A three-helix minibinder against a Clostridium MarR/EmrR regulator

The starting design was a 65-residue minibinder that lay across helices and loops of a MarR/EmrR family transcriptional regulator from Clostridium. All structures and binding effects described here were computed, and none was measured.

Target sequence: MDNKEKEIADKLLLALNQIRKIKFHPKHVDGITHAEMMLLVCIQKSLEVEEGGVKVSQLSKRLKIASPTVTQQINSMEKNGFVERSMDLNDRRVVRVHITEKGDELLKKAEKNFWKFIEGLIEYMGNEKSEKFAELLLDLADYMNKQHNQ

Starting binder sequence: SSRALVFAVKLVRLLLPAYQSYEPVMKLLDAIAKEGDEEAYDEAADLANRHYAELDEEEAEEEEQ

Predicted complex (target, then binder):
Amino acid sequence: MDNKEKEIADKLLLALNQIRKIKFHPKHVDGITHAEMMLLVCIQKSLEVEEGGVKVSQLSKRLKIASPTVTQQINSMEKNGFVERSMDLNDRRVVRVHITEKGDELLKKAEKNFWKFIEGLIEYMGNEKSEKFAELLLDLADYMNKQHNQ
Amino acid sequence: SSRALVFAVKLVRLLLPAYQSYEPVMKLLDAIAKEGDEEAYDEAADLANRHYAELDEEEAEEEEQ
């Protein structure tokens, strides 16, 4: 490895390590954990197909989280008014989950905050740099896929 | 490819605010599921779940101060 390549490698490692160390956590919406928020999004996406509500087993399978953990998170979110339970019309042993109006408002707020961050990033970097950054990230992903397959 | 999508989940974990990234992460998981690569899906889901658990632990520690 020549000196030029070593210098580039040092810059890459420094940059990646600096990003890894950033504690950038804007305050989340009160009354919900990050894990619970991910579950709430999973419920929202599942309801697009399951209008009658989502089963705990479907959520457990989709997120790869044990059913007792999903139930505990649903209990917490129901206590805070983000979701509601009902019995399945065809099988009363099956519980189905729905999102409340309060839960929908929470999801809309999270989406708005995410897009504000993205818009701020693009404004800071500029359109040209932002597009190049996305291209370079995709190039890196392609390289890593090729190394894994070889 | 499914491997590129797993890498995208790693990048979201590193580069974007955690709780604003929930829908993009779910979108990536769904894309991997469409590819049918169960190993890649399990890896991506594990990365996402651990990421949010770590953030929850950090915020719990901050509230104790």
């Amino acid at each position: 490895m020549d000196n030029k390549e070593k210098e580039i490698a040092d810059k890459l490692l420094l940059a990646l390590n600096q990003i890894r160390k950033i504690k950038f956590h804007p305050k989340h919406v009160d009354g919900i954990t990050h894990a619970e928020m991910m579950l709430l999004v999973c419920i929202q996406k599942s309801l697009e197909v399951e209008e009658g509500g989502v089963k705990v087993s479907q959520l457990s399978k989709r997120l790869k989280i044990a059913s007792p953990t999903v139930t505990q998170q649903i209990n917490s979110m129901e206590k805070n008014g983000f979701v509601e339970r009902s019995m399945d019309l065809n099988d009363r042993r099956v519980v189905r989950v729905h999102i409340t109006e309060k839960g929908d408002e929470l999801l809309k707020k999270a989406e708005k905050n995410f897009w504000k961050f993205i818009e701020g990033l693009i404004e800071y970097m500029g359109n040209e740099k932002s597009e190049k950054f996305a291209e370079l990230l995709l190039d890196l992903a392609d390289y890593m896929n090729k190394q894994h397959n070889q | 490819s499914s491997r590129a999508l797993v890498f995208a989940v790693k990048l979201v974990r590193l580069l974007l605010p955690a709780y604003q990234s929930y829908e993009p992460v779910m979108k990536l998981l769904d894309a991997i599921a469409k590819e049918g690569d169960e190993e890649a899906y399990d890896e991506a889901a594990d990365l996402a779940n651990r990421h949010y658990a770590e953030l929850d632990e950090e915020e719990a520690e901050e509230e104790e101060q």

The binder's first helix rested against the target's C-terminal helix, and the following loop met target Phe24, Phe114 and Phe117. The second helix covered a largely hydrophobic patch around target Met38 and Val41, while the third ran past target Lys64 and His34. Below, target residues are identified as such, and all others belong to the binder.

Step 1. Leu11Phe/Glu59Asn changed a first-helix leucine that lay against target Leu137 and a third-helix glutamate that hydrogen-bonded to target His28 and His34. The pair had no appreciable effect on predicted binding and was not kept. Phe11 met the same leucine, while Asn59 only grazed target His34, suggesting that the lost hydrogen bonds were worth little.

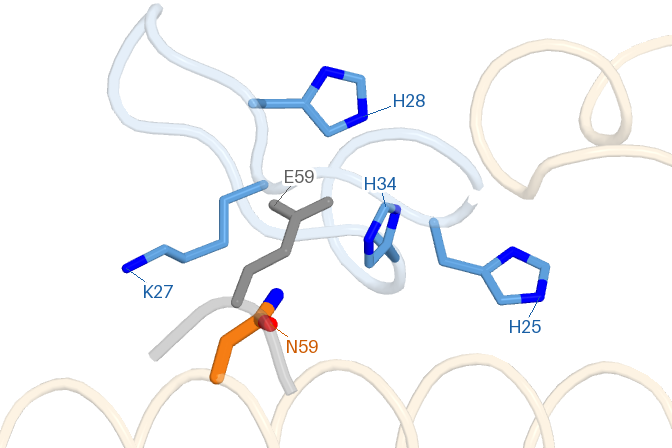
Glu59Asn is shown with the old side chain in gray, the new one in orange, and target His25, Lys27, His28 and His34 in blue. The close-ups each come from a single predicted structure, whose polar contacts are dashed; the description keeps to bonds found in a majority of the models.

Step 2. Ala18Arg/Gln20Met altered the second helix, where Ala18 brushed target His34 and Gln20 rested on target Asn113 and Phe114. The mutant was expected to bind much as the starting design did, and was set aside. Arg18 reached target His25 and Met20 added target Phe117, but the extra contact brought no evident benefit.

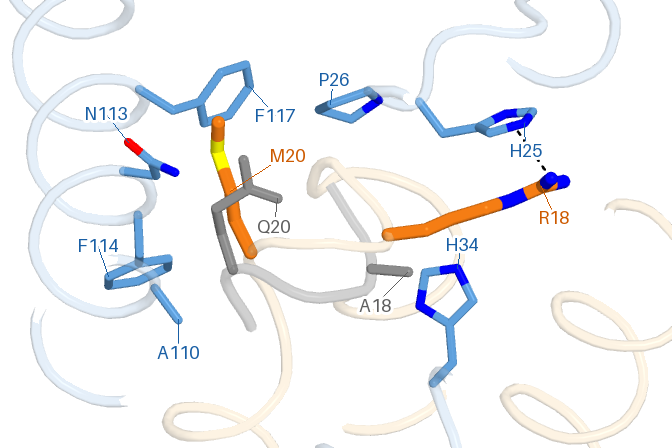
Gln20Met and Ala18Arg are shown with target His25, His34, Asn113, Phe114 and Phe117.

Step 3. Arg3Ile/Gln20Gly replaced a first-helix arginine hydrogen-bonded to target His148 and removed the side chain beside target Asn113 and Phe114. The modelled interaction was essentially unaffected, and the starting design stayed. Neither new residue held a lasting contact, so Arg3 and Gln20 had probably contributed little.

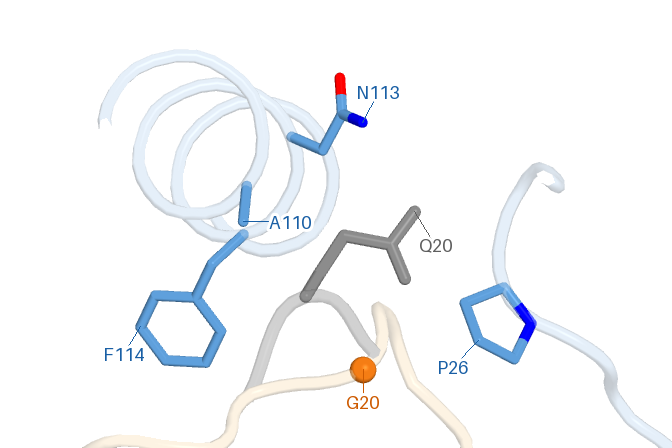
Gln20Gly is shown with target Pro26, Ala110, Asn113 and Phe114.

Step 4. Glu23Phe/Met26Phe changed two second-helix residues. Glu23 formed a salt bridge with target Lys45 but sat near the like charge of target Glu111, and Met26 lay among target Met38, Val41, Cys42, Lys45 and Arg62. The pair improved predicted binding and was carried forward. Phe23 spread over target Val41, Lys45, Leu107, Ala110 and Glu111, while Phe26 kept the methionine's partners. Relief of charge repulsion and greater nonpolar burial probably outweighed the lost salt bridge, though neither edit was tested alone.

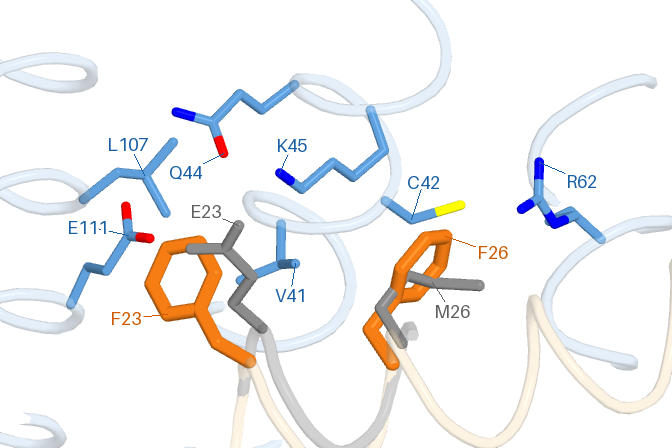
Met26Phe and Glu23Phe are shown with target Val41, Cys42, Lys45, Arg62, Leu107 and Glu111.

Step 5. Phe7Tyr/Gln20Leu modified a first-helix ring that touched target Leu140, Ala141 and Met144, and the glutamine now lying against target Asn113, Phe114 and Phe117. The mutant was predicted to bind more avidly than the best design so far, and replaced it. Tyr7 met target Met144 and His148, and Leu20 met target Asn113 and Phe117. Leucine plausibly suited this aromatic neighbourhood better than a polar amide did, although the tyrosine may also have helped.

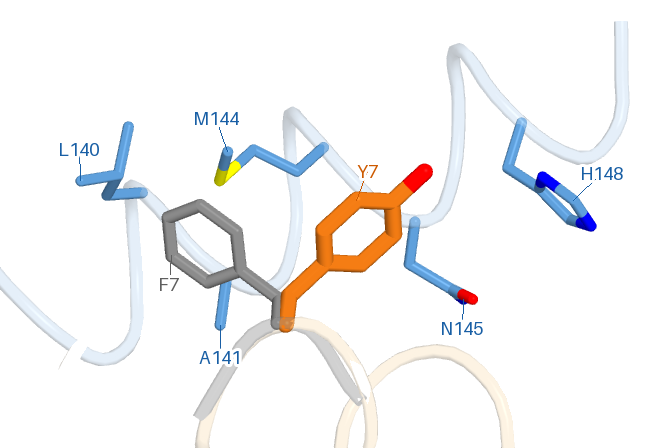
Phe7Tyr is shown with target Leu140, Ala141, Met144 and His148.

Step 6. Leu20Arg/Pro24Ala exchanged the leucine on target Asn113 and Phe117 and a second-helix proline on target Phe114. The computed interaction was strongly disfavoured, and both edits were dropped. Arg20 touched all three residues and hydrogen-bonded to the backbone of target Asn113, while Ala24 kept the proline's partner. The contacts did not explain the loss; a partly buried charge or altered helix geometry might have been responsible.

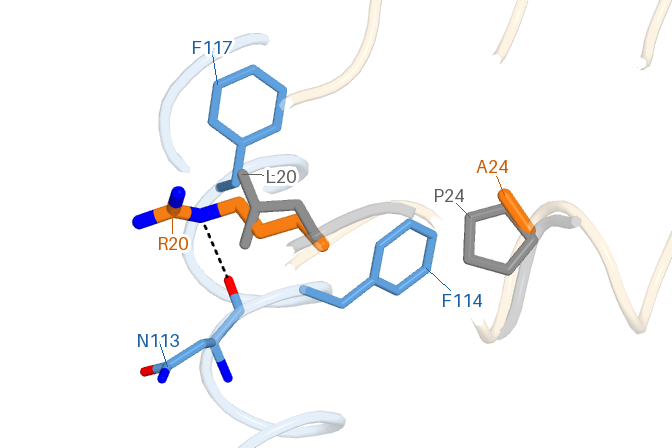
Leu20Arg and Pro24Ala are shown with target Asn113, Phe114 and Phe117.

Step 7. Tyr22Asn/Tyr41Trp replaced two tyrosines. In the second helix, Tyr22 hydrogen-bonded to target His34 and covered target Met37 and Met38; in the third, Tyr41 lay along target Arg62 and Lys64. The pair greatly weakened predicted binding and was discarded. Asn22 retained only target Met37, while Trp41 preserved a hydrogen bond to the backbone of target Arg62 but lost target Lys64. Asparagine was probably too short to fill the ring's place, though either edit could have been costly.

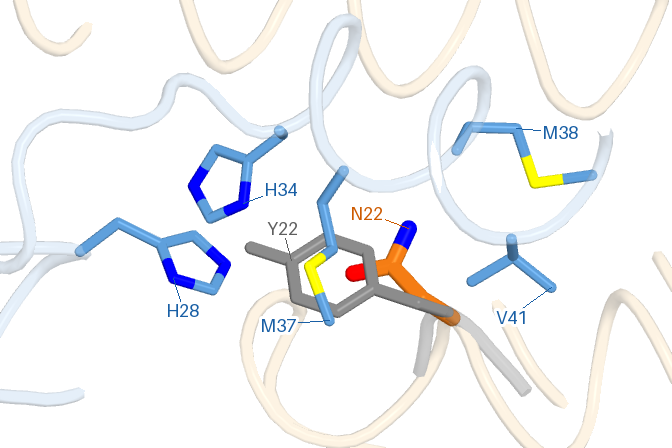
Tyr22Asn is shown with target His28, His34, Met37 and Met38.

Step 8. Tyr7Ile/Leu20Gly removed the ring beside target Met144 and His148 and the leucine beside target Asn113 and Phe117. The mutant was expected to bind less avidly than the best design so far, and was not kept. Ile7 touched target Met144 and Asn145, while Gly20 scarcely reached the target. Glycine had been tolerated in place of glutamine, so leucine may have supplied useful burial that glutamine had not.

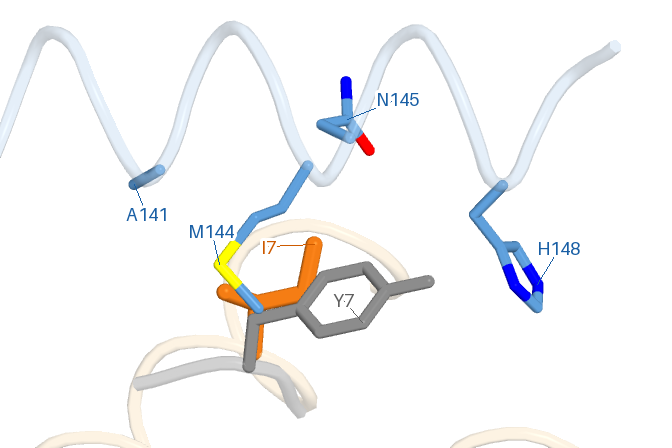
Tyr7Ile is shown with target Ala141, Met144, Asn145 and His148.

Step 9. Phe26Ile/Glu38Trp changed the ring seated between target Met38 and Arg62, and a third-helix glutamate paired with target Lys64. Under this variant the predicted interaction was strongly disfavoured, and the edits were rejected. Ile26 kept the hydrophobic partners but fell short of target Arg62, and Trp38 found no stable contact. Poorer filling of the site and the lost salt bridge were both plausible causes.

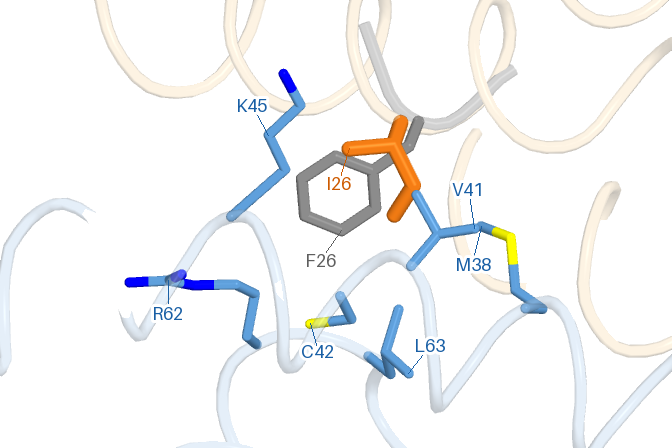
Phe26Ile is shown with target Met38, Val41, Cys42, Lys45 and Arg62.

Step 10. Arg13Ile/Leu20Val replaced a first-helix arginine with no lasting target contact and shortened the leucine on target Asn113 and Phe117. The pair improved modelled binding and was carried forward. Val20 touched target Phe114 as well, and nearby Pro17 regained target Phe117. The compact branched side chain may have seated this region better. Ile13 stayed clear of the target, so any contribution from it was presumably indirect.

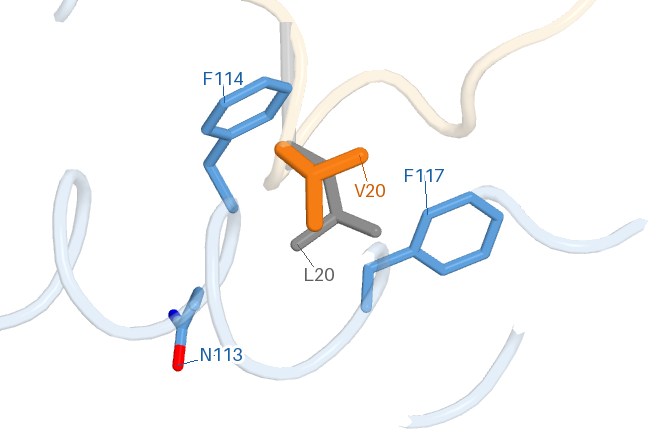
Leu20Val is shown with target Asn113, Phe114 and Phe117.

Step 11. Tyr22Arg/Asn49Ile changed the tyrosine now hydrogen-bonded to target His28 and His34, and a third-helix asparagine bonded to the backbone of target Leu63. The mutant was predicted to bind far less avidly than the best design so far, and was dropped. Arg22 held target His34 and Met37 but lost target His28 and Met38. Ile49 gained nonpolar contacts at the cost of its hydrogen bond. Those gains apparently could not replace the ring and the amide.

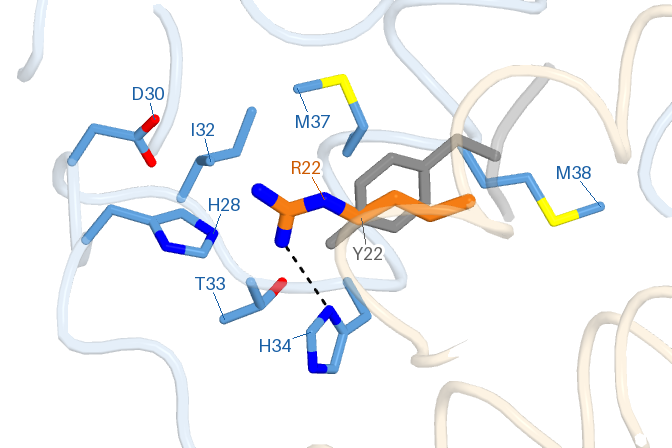
Tyr22Arg is shown with target His28, His34, Met37 and Met38.

Step 12. Tyr7Ser/Leu15His altered first-helix residues resting on target Met144 and Ile19, respectively. The computed interaction was disfavoured, and neither edit was retained. Ser7 only skimmed the target's C-terminal helix, while His15 still met target Ile19. Serine probably buried too little surface, and histidine may have been too polar for its aliphatic partner.

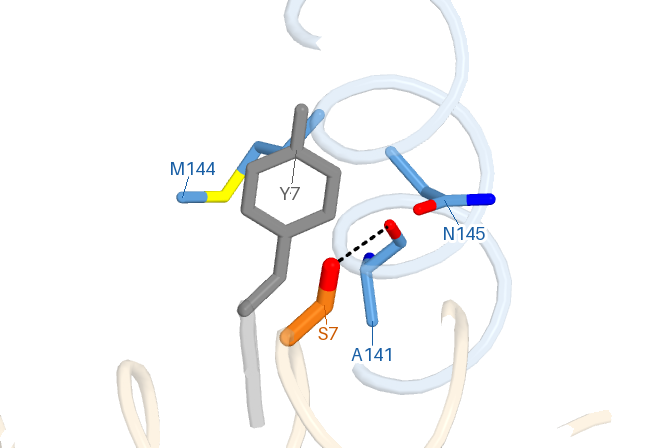
Tyr7Ser is shown with target Ala141, Met144 and Asn145.

Step 13. Asn49His/Glu63Asp replaced the asparagine bonded to the backbone of target Leu63 and a glutamate near the binder's C terminus that grazed target Lys27. The pair weakened predicted binding and was set aside. His49 stayed against target Ile65 without the hydrogen bond, and Asp63 made no persistent contact. Together with step 11, this suggested that the backbone bond mattered.

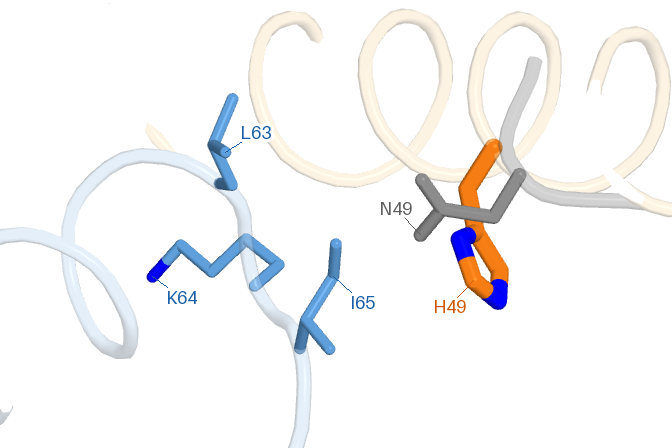
Asn49His is shown with target Leu63, Lys64 and Ile65.

Step 14. Ala4His/Asp56Arg changed a first-helix alanine that brushed target Asn145 and a third-helix aspartate hydrogen-bonded to the backbone of target His34 and Ala35. The mutant was expected to bind less avidly than the best design so far, and was discarded. His4 remained peripheral, while Arg56 touched only target Thr33. A carboxylate suits the free backbone NH groups at the start of a helix, and losing that match was the likely cost.

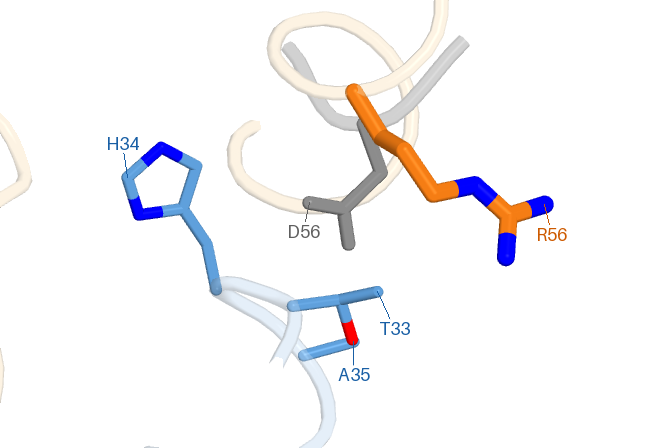
Asp56Arg is shown with target Thr33, His34 and Ala35.

Step 15. Glu59Asp/Glu62Arg altered two third-helix glutamates, the first hydrogen-bonded to target His34 and the second salt-bridged to target Lys27. The modelled interaction was largely unaffected, and the best design so far stood. Asp59 kept its hydrogen bond, while Arg62 merely brushed target His25. The salt bridge was apparently dispensable, as ion pairs at an interface's edge often are.

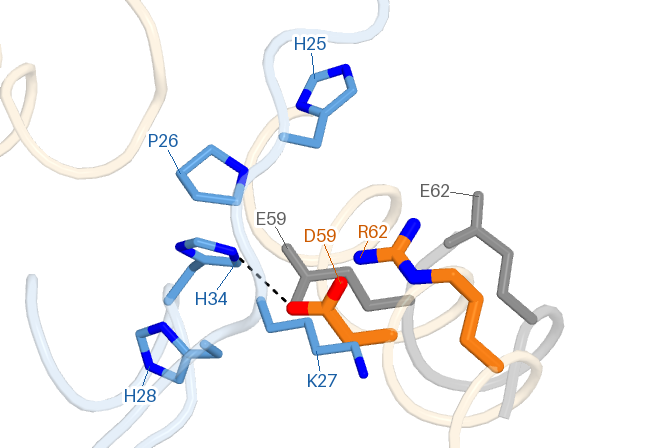
Glu59Asp and Glu62Arg are shown with target His25, Lys27 and His34.

Step 16. Pro17Trp/Glu59Tyr replaced the loop proline nestled against target Phe24 and Phe117, and the glutamate touching target Lys27 and His34. The pair greatly weakened predicted binding and was rejected. Tyr59 hydrogen-bonded to target His28, but Trp17 found no steady partner, and the binder shifted on the target. Since position 59 had tolerated other edits, loss of the compact, rigid proline was the likelier cause.

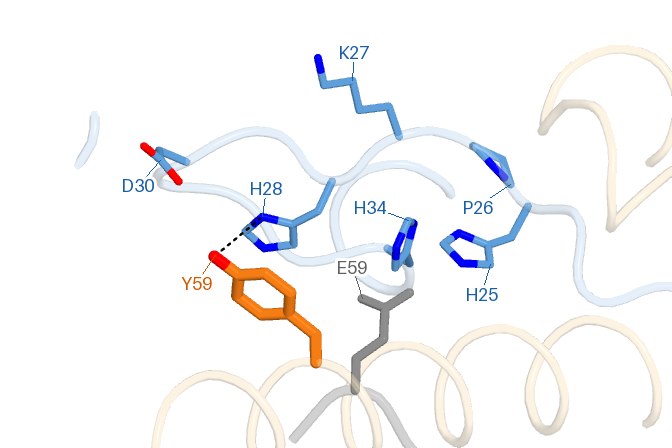
Glu59Tyr is shown with target His25, Lys27, His28 and His34.

The best design overall came from step 10 and carried Phe7Tyr/Arg13Ile/Gln20Val/Glu23Phe/Met26Phe relative to the start. It was predicted to bind far better than the starting design, and its interface was modelled with confidence.

Final binder sequence: SSRALVYAVKLVILLLPAYVSYFPVFKLLDAIAKEGDEEAYDEAADLANRHYAELDEEEAEEEEQ

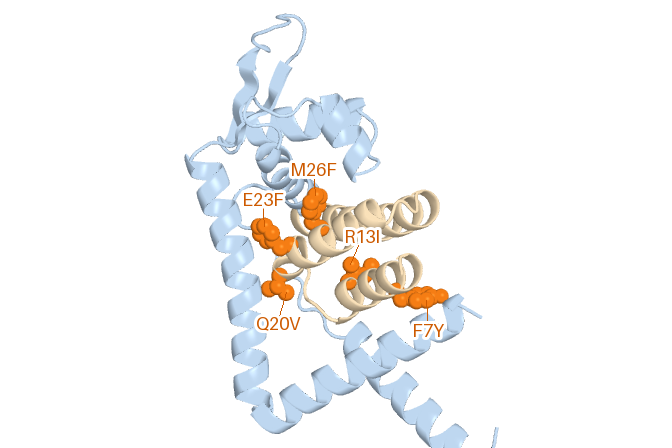
The final complex is shown with the target in pale blue, the binder in pale orange, and side chains that differ from the start as orange spheres.

Because the edits came in pairs, the preferences of single positions remained inferences. The predictions favoured a hydrophobic second helix at the centre of the interface: phenylalanines at 23 and 26 around target Val41, a small branched side chain at 20 against target Phe114 and Phe117, and Tyr22 spanning the target's histidines and methionines. Beside these, they favoured an aromatic ring at 7, leucine at 15 and the prolines at 17 and 24.

On the third helix, the predictions favoured side chains that hydrogen-bonded to the target's backbone, namely Tyr41, Asn49 and Asp56, and possibly an acid at 38 facing target Lys64. Positions 3, 11, 18, 59 and 62 appeared more permissive. The changes to avoid were arginine at 20, 22 or 56, loss of the rings at 7, 22 or 26, a bulky residue at 17, and trading a hydrogen bond to the target's backbone for extra nonpolar contact.